Target: Pyridoxal phosphate homeostasis protein, bacterial, possibly one domain of it: MPSDYVDNYRKVLERIAIACQKSGRRPDEITIIGVTKGHSTEVLSKARALGLTDLGENRVQEANNKYKLKNDFFADNPLRLHMIGHLQSNKVKQAVQLFDTIDSIDSIETARLVNSRSRELGKTIRCLIQVNTSGEVQKSGVSPESTVDFVGQLLGLENINFCGLMTIGRLDGTESHIRACFSRLRELSTEVSKQLKIQTFDVLSMGMSDDFDIAIEEGATEVRLGTAIWGPREQ
Starting binder, a nanobody numbered sequentially along its chain: QVQLQESGGGLVQPGGSLRLSCAASGFAFSRQAMRWYRQAPGEEREFVAFIRENGFDTNYADSVKGRFTISRDNGKNTLYLQMNSLKPEDTAVYFCVARILVLGESWGQGTQVTVSS

The two are predicted to dock like this:
């Protein structure tokens, strides 16, 4: 139904308000990233109607096909396009051209390439470090134990603004396991900021359609919502 | 309650400069994108400039690009608009605007800028 996304979004805002109330936070501290992977270009009209300023994609090519004309529509409400999926080295040039922020950095090599491609374009790009808080070795992200050192190696990169951490956490865990993943990311962010003396390193991108209320209670500043807003993917 | 208070308007000759300020309270200013709009007499309101919470990501209306600079100080909860090379067509009431997806859209009372020879 054409209006289902409006009702879904209203319910999302209600859940955010409840989670904020329970944790002594204000709803205006939360940024909603509308995840558009697997949806046609019609999702952009829906995002504009909702007033979303942040959208996210997992794959560079899909995002390139969908967003090539984004600047024509949004003078007073420019989109910030997030790369939230794993970024392959051979896609970095395209990614820096298209995305405003890369939320999935977990490799020194990729970070350095992002920096050099950003310099070529005369831009500074926002990046988050992805941390694997799940305890599952096969998952993407820097280990929690390596995170301070990893960020420390990147501080000299002049064309990247590293401003926080991202995690997926556990997708199928108990509530306590899910919560532990998010609290771990918050603790790591504090540890990174303190040890490396970074003044602004407070972005916590965590929480998705099934667990963003838990993530907010644990300190999320950005939540990544797809099905909670748009319903099932179209593909 | 969201409050936005603009200041710094006035009368200036063409080619001159002004700096507008907007004091913000009642919301998490450091987490929100901010905007300047303007409205000339008898005209619809017009977008002027946009800035994200990070202070780096900006956008401008074509009519002011290269002449106006939006900036912010998150420590002081203050938004700024530096206006250079002012023209008579820049004459308008200038508004500070917060568009907060959960709380809605809030406007300041406006500050008058008059550019006349």
């Amino acid at each position: 139904m054409p209006s289902d996304y409006v009702d879904n979004y209203r319910k999302v805002l209600e859940r955010i308000a409840i989670a904020c109330q329970k944790s002594g936070r204000r709803p205006d501290e939360i940024t909603i990233i509308g995840v558009t992977k697997g949806h046609s270009t019609e999702v952009l009209s829906k995002a504009r109607a909702l007033g979303l300023t942040d959208l996210g994609e997992n794959r560079v090519q899909e995002a390139n096909n969908k967003y090539k004309l984004k600047n024509d529509f949004f003078a007073d409400n420019p989109l910030r396009l997030h790369m939230i999926g794993h970024l392959q080295s051979n896609k970095v040039k395209q990614a820096v051209q298209l995305f405003d922020t890369i939320d999935s950095i977990d490799s020194i090599e990729t970070a350095r390439l992002v920096n050099s491609r950003s310099r070529e374009l005369g831009k500074t790009i926002r990046c988050l470090i992805q941390v694997n808080t799940s305890g599952e070795v096969q998952k993407s992200g820097v280990s929690p134990e390596s995170t301070v050192d990893f960020v420390g190696q990147l501080l000299g990169l002049e064309n990247i603004n590293f401003c926080g951490l991202m995690t997926i956490g556990r997708l199928d865990g108990t509530e306590s396991h899910i919560r532990a993943c998010f609290s771990r990311l918050r603790e790591l962010s504090t540890e990174v900021s303190k040890q490396l003396k970074i003044q602004t390193f407070d972005v916590l991108s965590m929480g998705m359609s099934d667990d963003f209320d838990i993530a907010i209670e644990e300190g999320a500043t950005e939540v990544r919502l797809g099905t909670a807003i748009w319903g099932p993917r179209e593909q | 309650q969201v409050q936005l208070q603009e200041s710094g308007g006035g009368l200036v000759q063409p080619g001159g400069s002004l700096r507008l300020s907007c004091a913000a309270s009642g919301f998490a200013f450091s987490r929100q994108a901010m905007r300047w709009y303007r409205q000339a007499p008898g005209e619809e309101r017009e977008f002027v400039a946009f800035i994200r919470e990070n202070g780096f990501d900006t956008n401008y209306a074509d009519s002011v690009k290269g002449r106006f600079t939006i900036s912010r100080d998150n420590g002081k909860n203050t938004l700024y608009l530096q206006m250079n090379s002012l023209k008579p067509e820049d004459t308008a009431v200038y508004f500070c605007v917060a568009r907060i997806l959960v709380l809605g859209e809030s406007w300041g009372q406006g500050t008058q800028v008059t550019v006349s020879s």

The structures and the verdicts on binding given here are all computed; none has been measured.

## Design 1

The first design has two substitutions: asparagine in place of Gln32 in CDR1 and tryptophan in place of Phe56 in CDR2. In the starting binder, the Gln32 side chain hydrogen-bonds to the backbone of the target's Asp28, while Phe56 makes only slight contact with the target's Asn161.

The predicted effect is positive, and this design becomes the running best. Asn32 keeps the bond to the Asp28 backbone. Trp56 now rests against the target's Asn161 and Cys163, and the binder's unchanged Leu101 gains contact with Leu13, Ile30 and Ile32 of the target. The larger aromatic surface of tryptophan may contribute, but the two substitutions are not separated here.

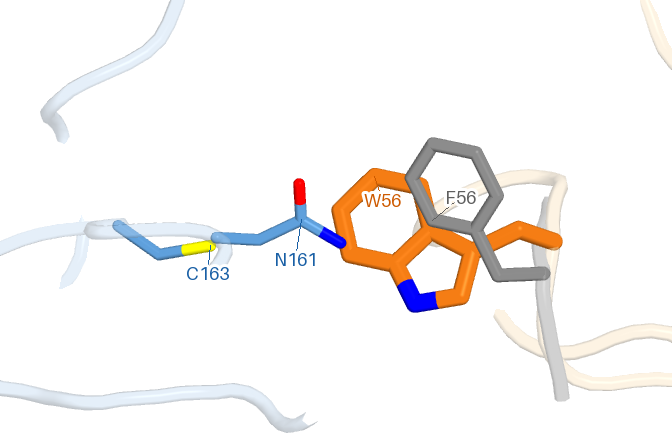
Tryptophan (orange) in place of Phe56 (gray), beside the target's Asn161 and Cys163 (blue). Only one of the repeated predictions is pictured each time, with dashes for its possible hydrogen bonds; the discussion ignores those that don't recur across predictions.

## Design 2

Four substitutions come together: valine in place of Phe27, aspartate in place of Glu53, arginine in place of Asn59 and arginine in place of Leu101. Phe27 lightly touches the target's Arg26 and Asp28. Glu53 forms a salt bridge with the target's Arg80, and the Asn59 side chain hydrogen-bonds to the backbone of Ala75. Leu101, in CDR3, sits among the target's Leu13, Ile16, Ile30 and Ile32.

This design is expected to be a much weaker binder than the running best, which stays in place. The model does not settle on a dependable arrangement of the two proteins, so there are no new contacts to interpret. One plausible factor is the charge that Arg101 would bring to a greasy patch, though any of the four could be responsible.

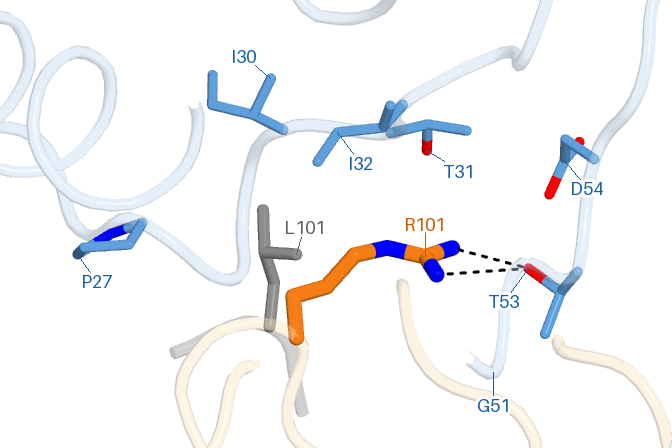
Arginine in place of Leu101, with the target's Pro27, Ile30, Thr31, Ile32, Gly51, Thr53 and Asp54.

## Design 3

Here serine stands in place of Trp56 and asparagine in place of Ile100. In the running best, Trp56 lies against the target's Asn161 and Cys163, and Ile100, in CDR3, lies against Asp28.

By the model, this design is about as likely to bind as the running best, and it is not carried forward. Ser56 has no lasting contact with the target, while Asn100 stays against Asp28. Leu101 trades Leu13, Ile30 and Ile32 for the target's Gly51 and Leu52. The contacts do not explain why these losses cost so little; the result does caution against giving Trp56 too much credit.

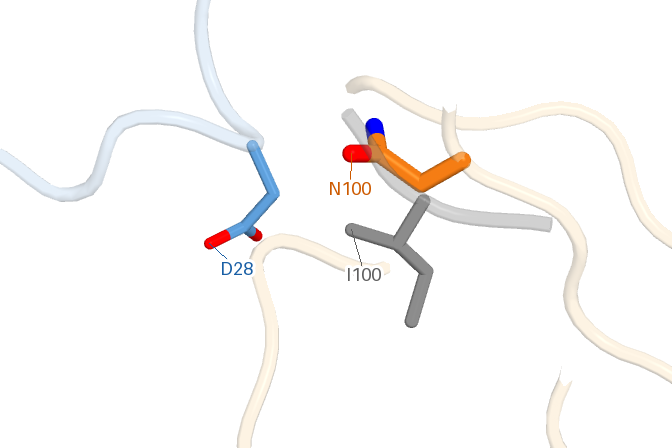
Asparagine in place of Ile100, next to the target's Asp28.

## Design 4

Tyrosine in place of Arg35 is paired with aspartate in place of Glu53. The Arg35 side chain, in CDR1, hydrogen-bonds to the backbone of the target's Asp76 and also to Asn77. Glu53 holds its salt bridge with Arg80.

The combination is computed to be strongly unfavorable, and the running best is unchanged. No reliable placement emerges, so the new side chains cannot be assigned contacts. Tyrosine has fewer hydrogen-bonding groups than arginine and no positive charge, which may matter beside Asp76, but the change at position 53 is a possible cause too.

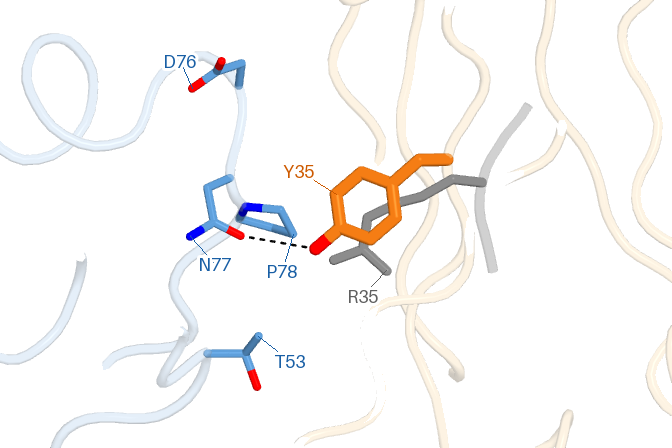
Tyrosine in place of Arg35, with the target's Thr53, Asp76, Asn77 and Pro78.

## Design 5

The substitutions are phenylalanine in place of Trp56 and aspartate in place of Arg99. Trp56 rests on the target's Asn161 and Cys163; Arg99, in CDR3, forms a salt bridge with the target's Asp76.

The predicted effect is negative, and the drop is large, so the running best stands. Phe56 keeps only a faint contact with Asn161, and Asp99 has no stable partner. The binder's Arg52 does gain a side-chain hydrogen bond to the backbone of Thr53. The likeliest reason is the reversed charge at position 99, which replaces attraction to Asp76 with repulsion, although the loss of Trp56 may add to it.

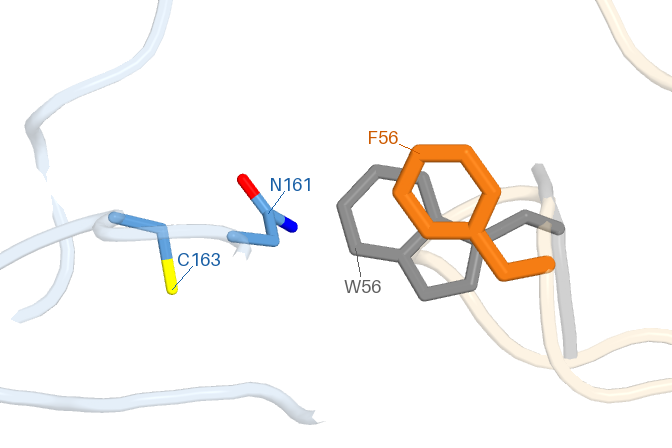
Phenylalanine in place of Trp56, with the target's Asn161 and Cys163.

## Design 6

Two CDR1 positions change: glutamate in place of Ala28 and histidine in place of Arg31. Ala28 makes a backbone hydrogen bond to the target's Asp28 and lies against Asp28 and Glu29. Arg31 covers Glu29 and forms a salt bridge with Asp202.

The model rates this design less likely to bind than the running best, which is retained. Glu28 keeps the backbone bond and adds a salt bridge with the target's Arg26. His31, however, makes only glancing contact with Asp28 and Glu29, and the binder's Asn32 loses its bond to the Asp28 backbone. Losing the Arg31 salt bridge probably outweighs the one gained at position 28.

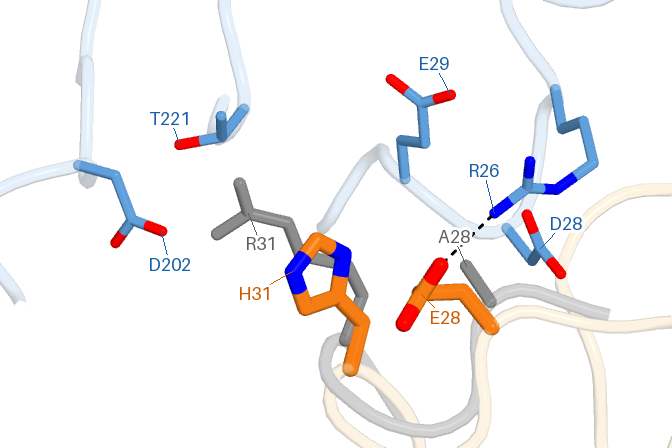
Glutamate in place of Ala28 and histidine in place of Arg31, with the target's Arg26, Asp28, Glu29, Asp202 and Thr221.

## Design 7

Lysine takes the place of Arg35, and asparagine the place of Phe50 in CDR2. Arg35 bonds to the Asp76 backbone and to Asn77, and Phe50 sits against the target's Pro78.

This is expected to be a far weaker binder, and the running best remains. Lys35 keeps the bond to Asn77 but not the one to the Asp76 backbone. Asn50 still touches Pro78. Nearby, Tyr37 now bonds to the backbone of Asp76 instead of its side chain, Phe47 exchanges Ala75 for Pro78, Asn59 loses its bond to the Ala75 backbone, and Arg52 gains one to the Thr53 backbone. Lysine keeps the positive charge but has fewer hydrogen-bonding groups than arginine, which may be part of the reason.

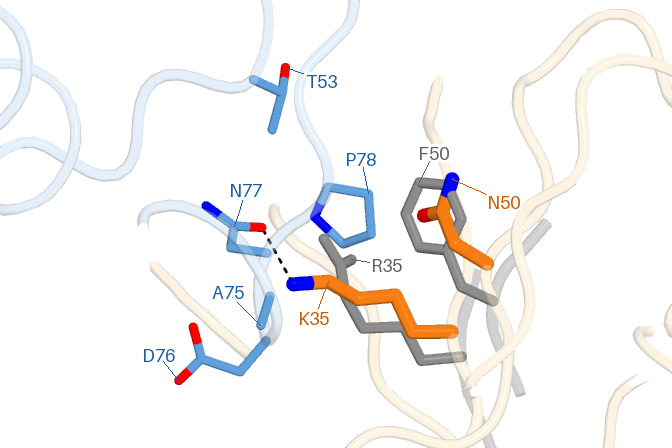
Lysine in place of Arg35 and asparagine in place of Phe50, with the target's Thr53, Ala75, Asp76, Asn77 and Pro78.

## Design 8

Serine replaces Arg52 in CDR2, and tryptophan replaces Leu101. The Arg52 side chain bonds to the backbone of the target's Pro78 and lies along Arg80 despite their like charges. Leu101 touches Leu13, Ile16, Ile30 and Ile32.

The pair is computed to be unfavorable, and the running best is kept. Ser52 hardly reaches Arg80. Trp101 contacts Leu13, Ile16, Pro27 and Ile32 and adds a side-chain bond to the backbone of Ile30, while the binder's Val102 loses Leu13. Serine is probably too short to replace arginine's contacts, and the richer set around Trp101 does not make up the difference.

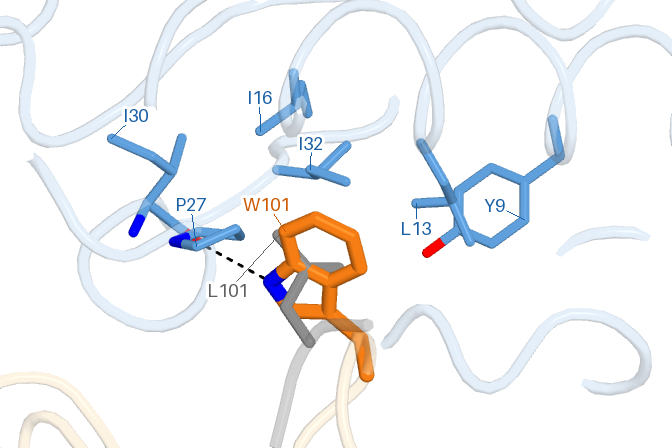
Tryptophan in place of Leu101, with the target's Tyr9, Leu13, Ile16, Pro27, Ile30 and Ile32.

## Design 9

This design combines proline in place of Arg31, tyrosine in place of Phe50, tryptophan in place of Glu53 and threonine in place of Leu101. The old residues provide, in turn, a salt bridge with Asp202 and contact with Glu29; contact with Pro78; a salt bridge with Arg80; and contact with Leu13, Ile16, Ile30 and Ile32.

By the model it is much less likely to bind than the running best, which holds its place. The predicted complex is too uncertain to give any new contacts. Two charged side chains with oppositely charged partners are gone, a plausible source of the loss, but four simultaneous changes leave the blame unassigned.

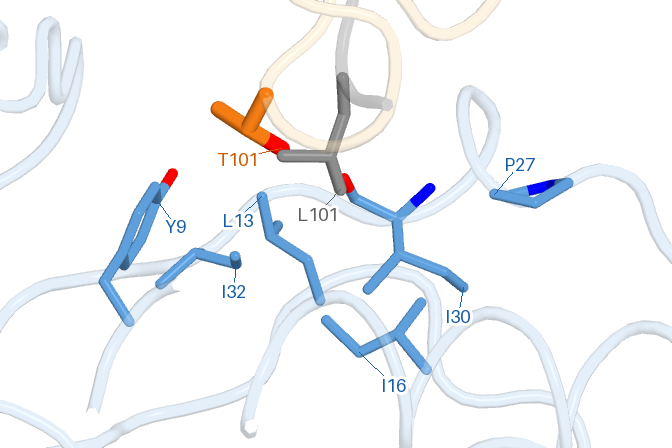
Threonine in place of Leu101, with the target's Tyr9, Leu13, Ile16, Pro27, Ile30 and Ile32.

## Design 10

Tryptophan in place of Glu53 appears again, now with phenylalanine in place of Trp56. Glu53 pairs with the target's Arg80, and Trp56 covers Asn161 and Cys163.

The predicted effect is strongly negative, leaving the running best as it was. Trp53 only grazes Arg80, and Phe56 finds no steady contact. Leu101 gains Pro27, while Ala28 loses Glu29. An uncharged tryptophan cannot form a salt bridge with Arg80, which probably contributes to the fall.

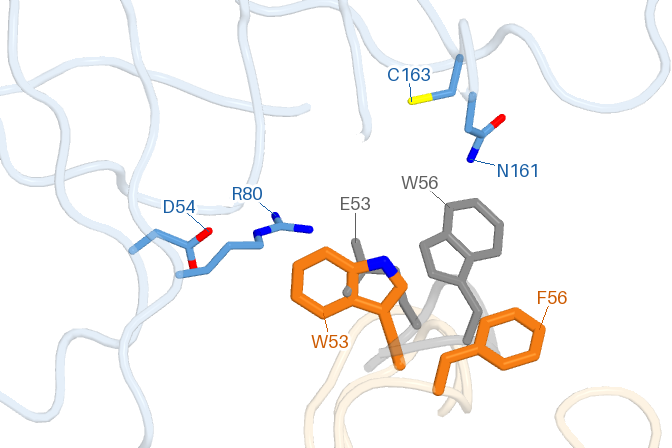
Tryptophan in place of Glu53 and phenylalanine in place of Trp56, with the target's Asp54, Arg80, Asn161 and Cys163.

## Design 11

Glutamate replaces Asp57 in CDR2, and tyrosine replaces Leu101. Asp57 has only slight contact with the target's Arg80, whereas Leu101 touches Leu13, Ile16, Ile30 and Ile32.

This design is expected to be a stronger binder and becomes the running best. Glu57 forms a salt bridge with Arg80, although it also comes near the like charge of the target's Asp100. Tyr101 keeps Leu13 and Ile32 and bonds to the backbone of Pro27. Arg52 gains a bond to the Leu79 backbone, and Val102 loses Leu13. Glutamate's extra length probably helps it reach Arg80; the share due to Tyr101 is unknown.

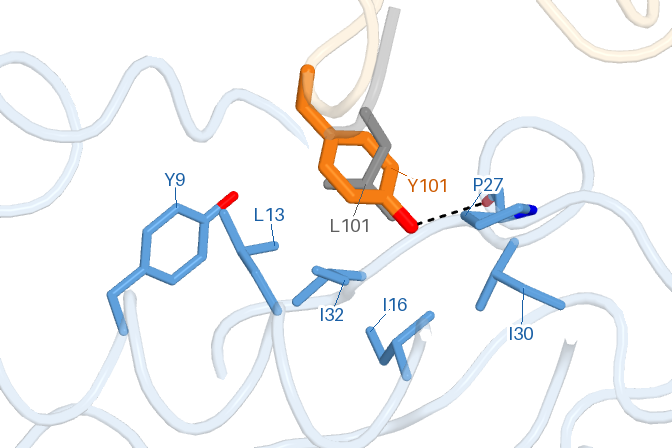
Tyrosine in place of Leu101, with the target's Tyr9, Leu13, Ile16, Pro27, Ile30 and Ile32.

## Design 12

Arginine in place of Glu57 is joined by tyrosine in place of Arg99. Each old side chain holds a salt bridge, Glu57 with the target's Arg80 and Arg99 with its Asp76.

The result is computed to be highly unfavorable, and the running best carries on. The model offers no trustworthy pose. Arg57 would face the like charge of Arg80, and Tyr99 cannot form a salt bridge with Asp76; either could explain the loss.

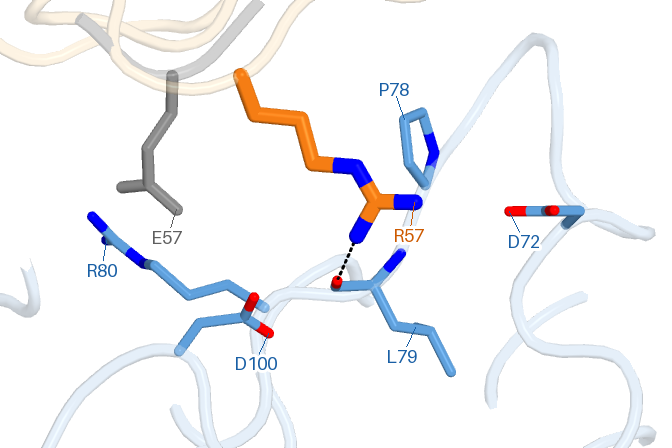
Arginine in place of Glu57, with the target's Asp72, Pro78, Leu79, Arg80 and Asp100.

## Design 13

Aspartate stands in place of Glu53 and leucine in place of Tyr101. Glu53 is bridged to Arg80; Tyr101 touches Leu13 and Ile32 and bonds to the Pro27 backbone.

The model expects much weaker binding, so the running best is not replaced. Yet Asp53 retains the salt bridge with Arg80, and Leu101 recovers Leu13, Ile16, Ile30 and Ile32. Phe27, Asn59 and Val102 gain contact with Asp28, Pro78 and Leu13 respectively. The clear loss is the salt bridge between Glu57 and Arg80, which hardly seems enough to explain so large a drop.

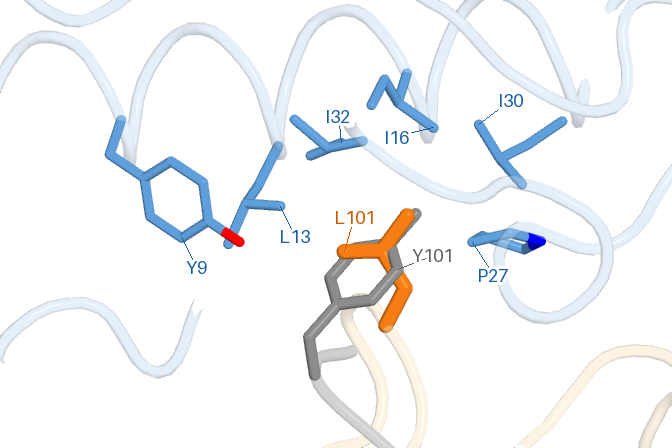
Leucine in place of Tyr101, with the target's Tyr9, Leu13, Ile16, Pro27, Ile30 and Ile32.

## Design 14

Four substitutions arrive together: threonine in place of Ala28, lysine in place of Asn54, leucine in place of Tyr101 and leucine in place of Val102. Ala28 makes its backbone bond to Asp28 and touches Asp28 and Glu29. Asn54, in CDR2, has slight contact with Arg80. Tyr101 contacts Leu13, Ile32 and the Pro27 backbone, and Val102 contacts Pro27.

The predicted effect is positive, and this becomes the running best. Thr28 keeps the backbone bond and adds a side-chain bond to Asp28. Lys54 forms a salt bridge with Asp202, bonds to the Thr200 backbone and touches Cys163. Leu101 keeps Leu13 and Ile32, while Leu102 reaches Leu13, Ala17 and Pro27. Arg52 gains a salt bridge with Asp54. The new opposite-charge pair at Lys54 is a likely contributor, but the four effects are not isolated.

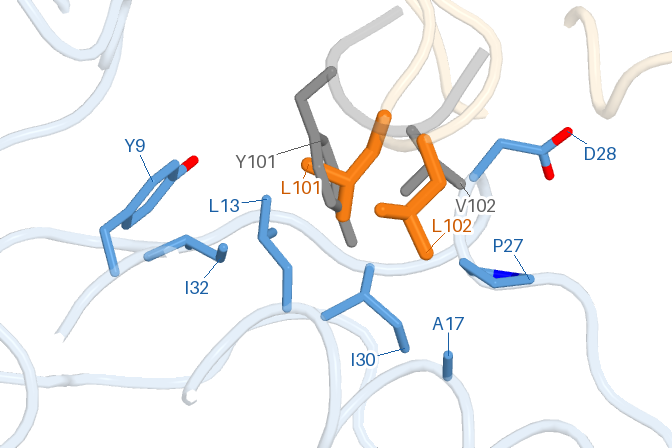
Leucine in place of Tyr101 and leucine in place of Val102, with the target's Tyr9, Leu13, Ala17, Pro27, Asp28, Ile30 and Ile32.

## Design 15

Phenylalanine replaces both Glu53 and Leu101. Glu53 has its salt bridge with Arg80, though the like charge of the target's Glu222 is close by. Leu101 touches Leu13 and Ile32.

This design is far less likely to bind, by the model, and the running best stays. The binder shifts on the target. Phe53 only brushes Asp28, and Phe101 moves onto Val6, Tyr9, Arg10, Leu13 and Leu50. Ser30 and Arg31 pick up Asp28 and Pro27, but Gly26 loses its backbone bond to Arg26, and Thr28 loses both bonds to Asp28. Removing the charge that pairs with Arg80 may help to destabilize the original placement.

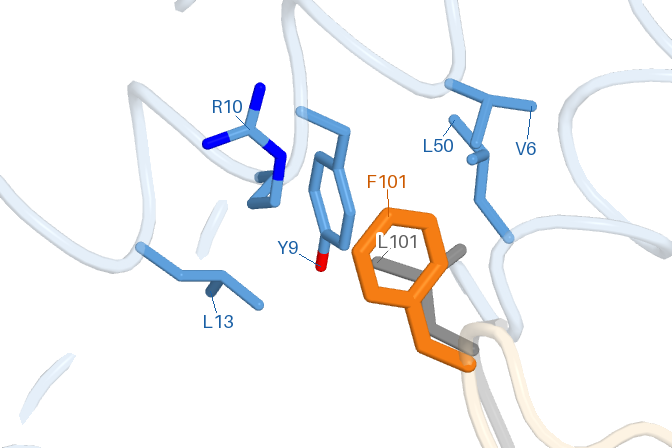
Phenylalanine in place of Leu101, with the old binder laid onto the new pose and the target's Val6, Tyr9, Arg10, Leu13 and Leu50.

## The overall best

The overall best is Design 14, computed to be far more favorable than the starting binder. It differs from the start at positions 28, 32, 54, 56, 57 and 102; position 101 is leucine again.

Best design: QVQLQESGGGLVQPGGSLRLSCAASGFTFSRNAMRWYRQAPGEEREFVAFIREKGWETNYADSVKGRFTISRDNGKNTLYLQMNSLKPEDTAVYFCVARILLLGESWGQGTQVTVSS

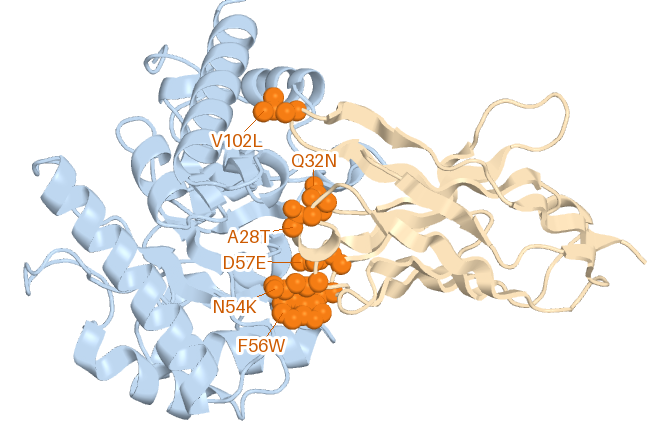
The whole final complex, with the target pale blue, the binder pale orange and the side chains that differ from the start shown as orange spheres.

## What this target wants from a binder

The predictions favor a binder that matches the target's charges around a small greasy patch. Arg35 and Arg99 serve the region around the target's Asp76 and Asn77. Every replacement tried at either position belongs to a design with a large predicted loss, including lysine at 35, so positive charge alone may not be enough there. Arg31 and Arg52 also look worth keeping, though their replacements never appear alone.

Glu53 deserves similar care: aspartate, tryptophan and phenylalanine all appear only in much weaker designs, always with other changes. Aspartate can keep the salt bridge with Arg80, so that contact is not the whole story. Glutamate at 57 and lysine at 54 add favorable charge pairs in the improved designs.

In CDR3, position 101 suits leucine or tyrosine in the successful combinations, while arginine, threonine, tryptophan and phenylalanine occur only in weaker ones. Leucine at 102 suits the neighboring greasy surface. Threonine at 28 and asparagine at 32 fit the polar contacts at Asp28. Tryptophan at 56 is a reasonable choice but perhaps not essential, since the design with serine there is predicted to hold level.

The main things to avoid are a negative charge at 99, a positive charge at 57, and the loss of several charged contacts at once. Because every design combines substitutions, these remain leads for single-substitution tests.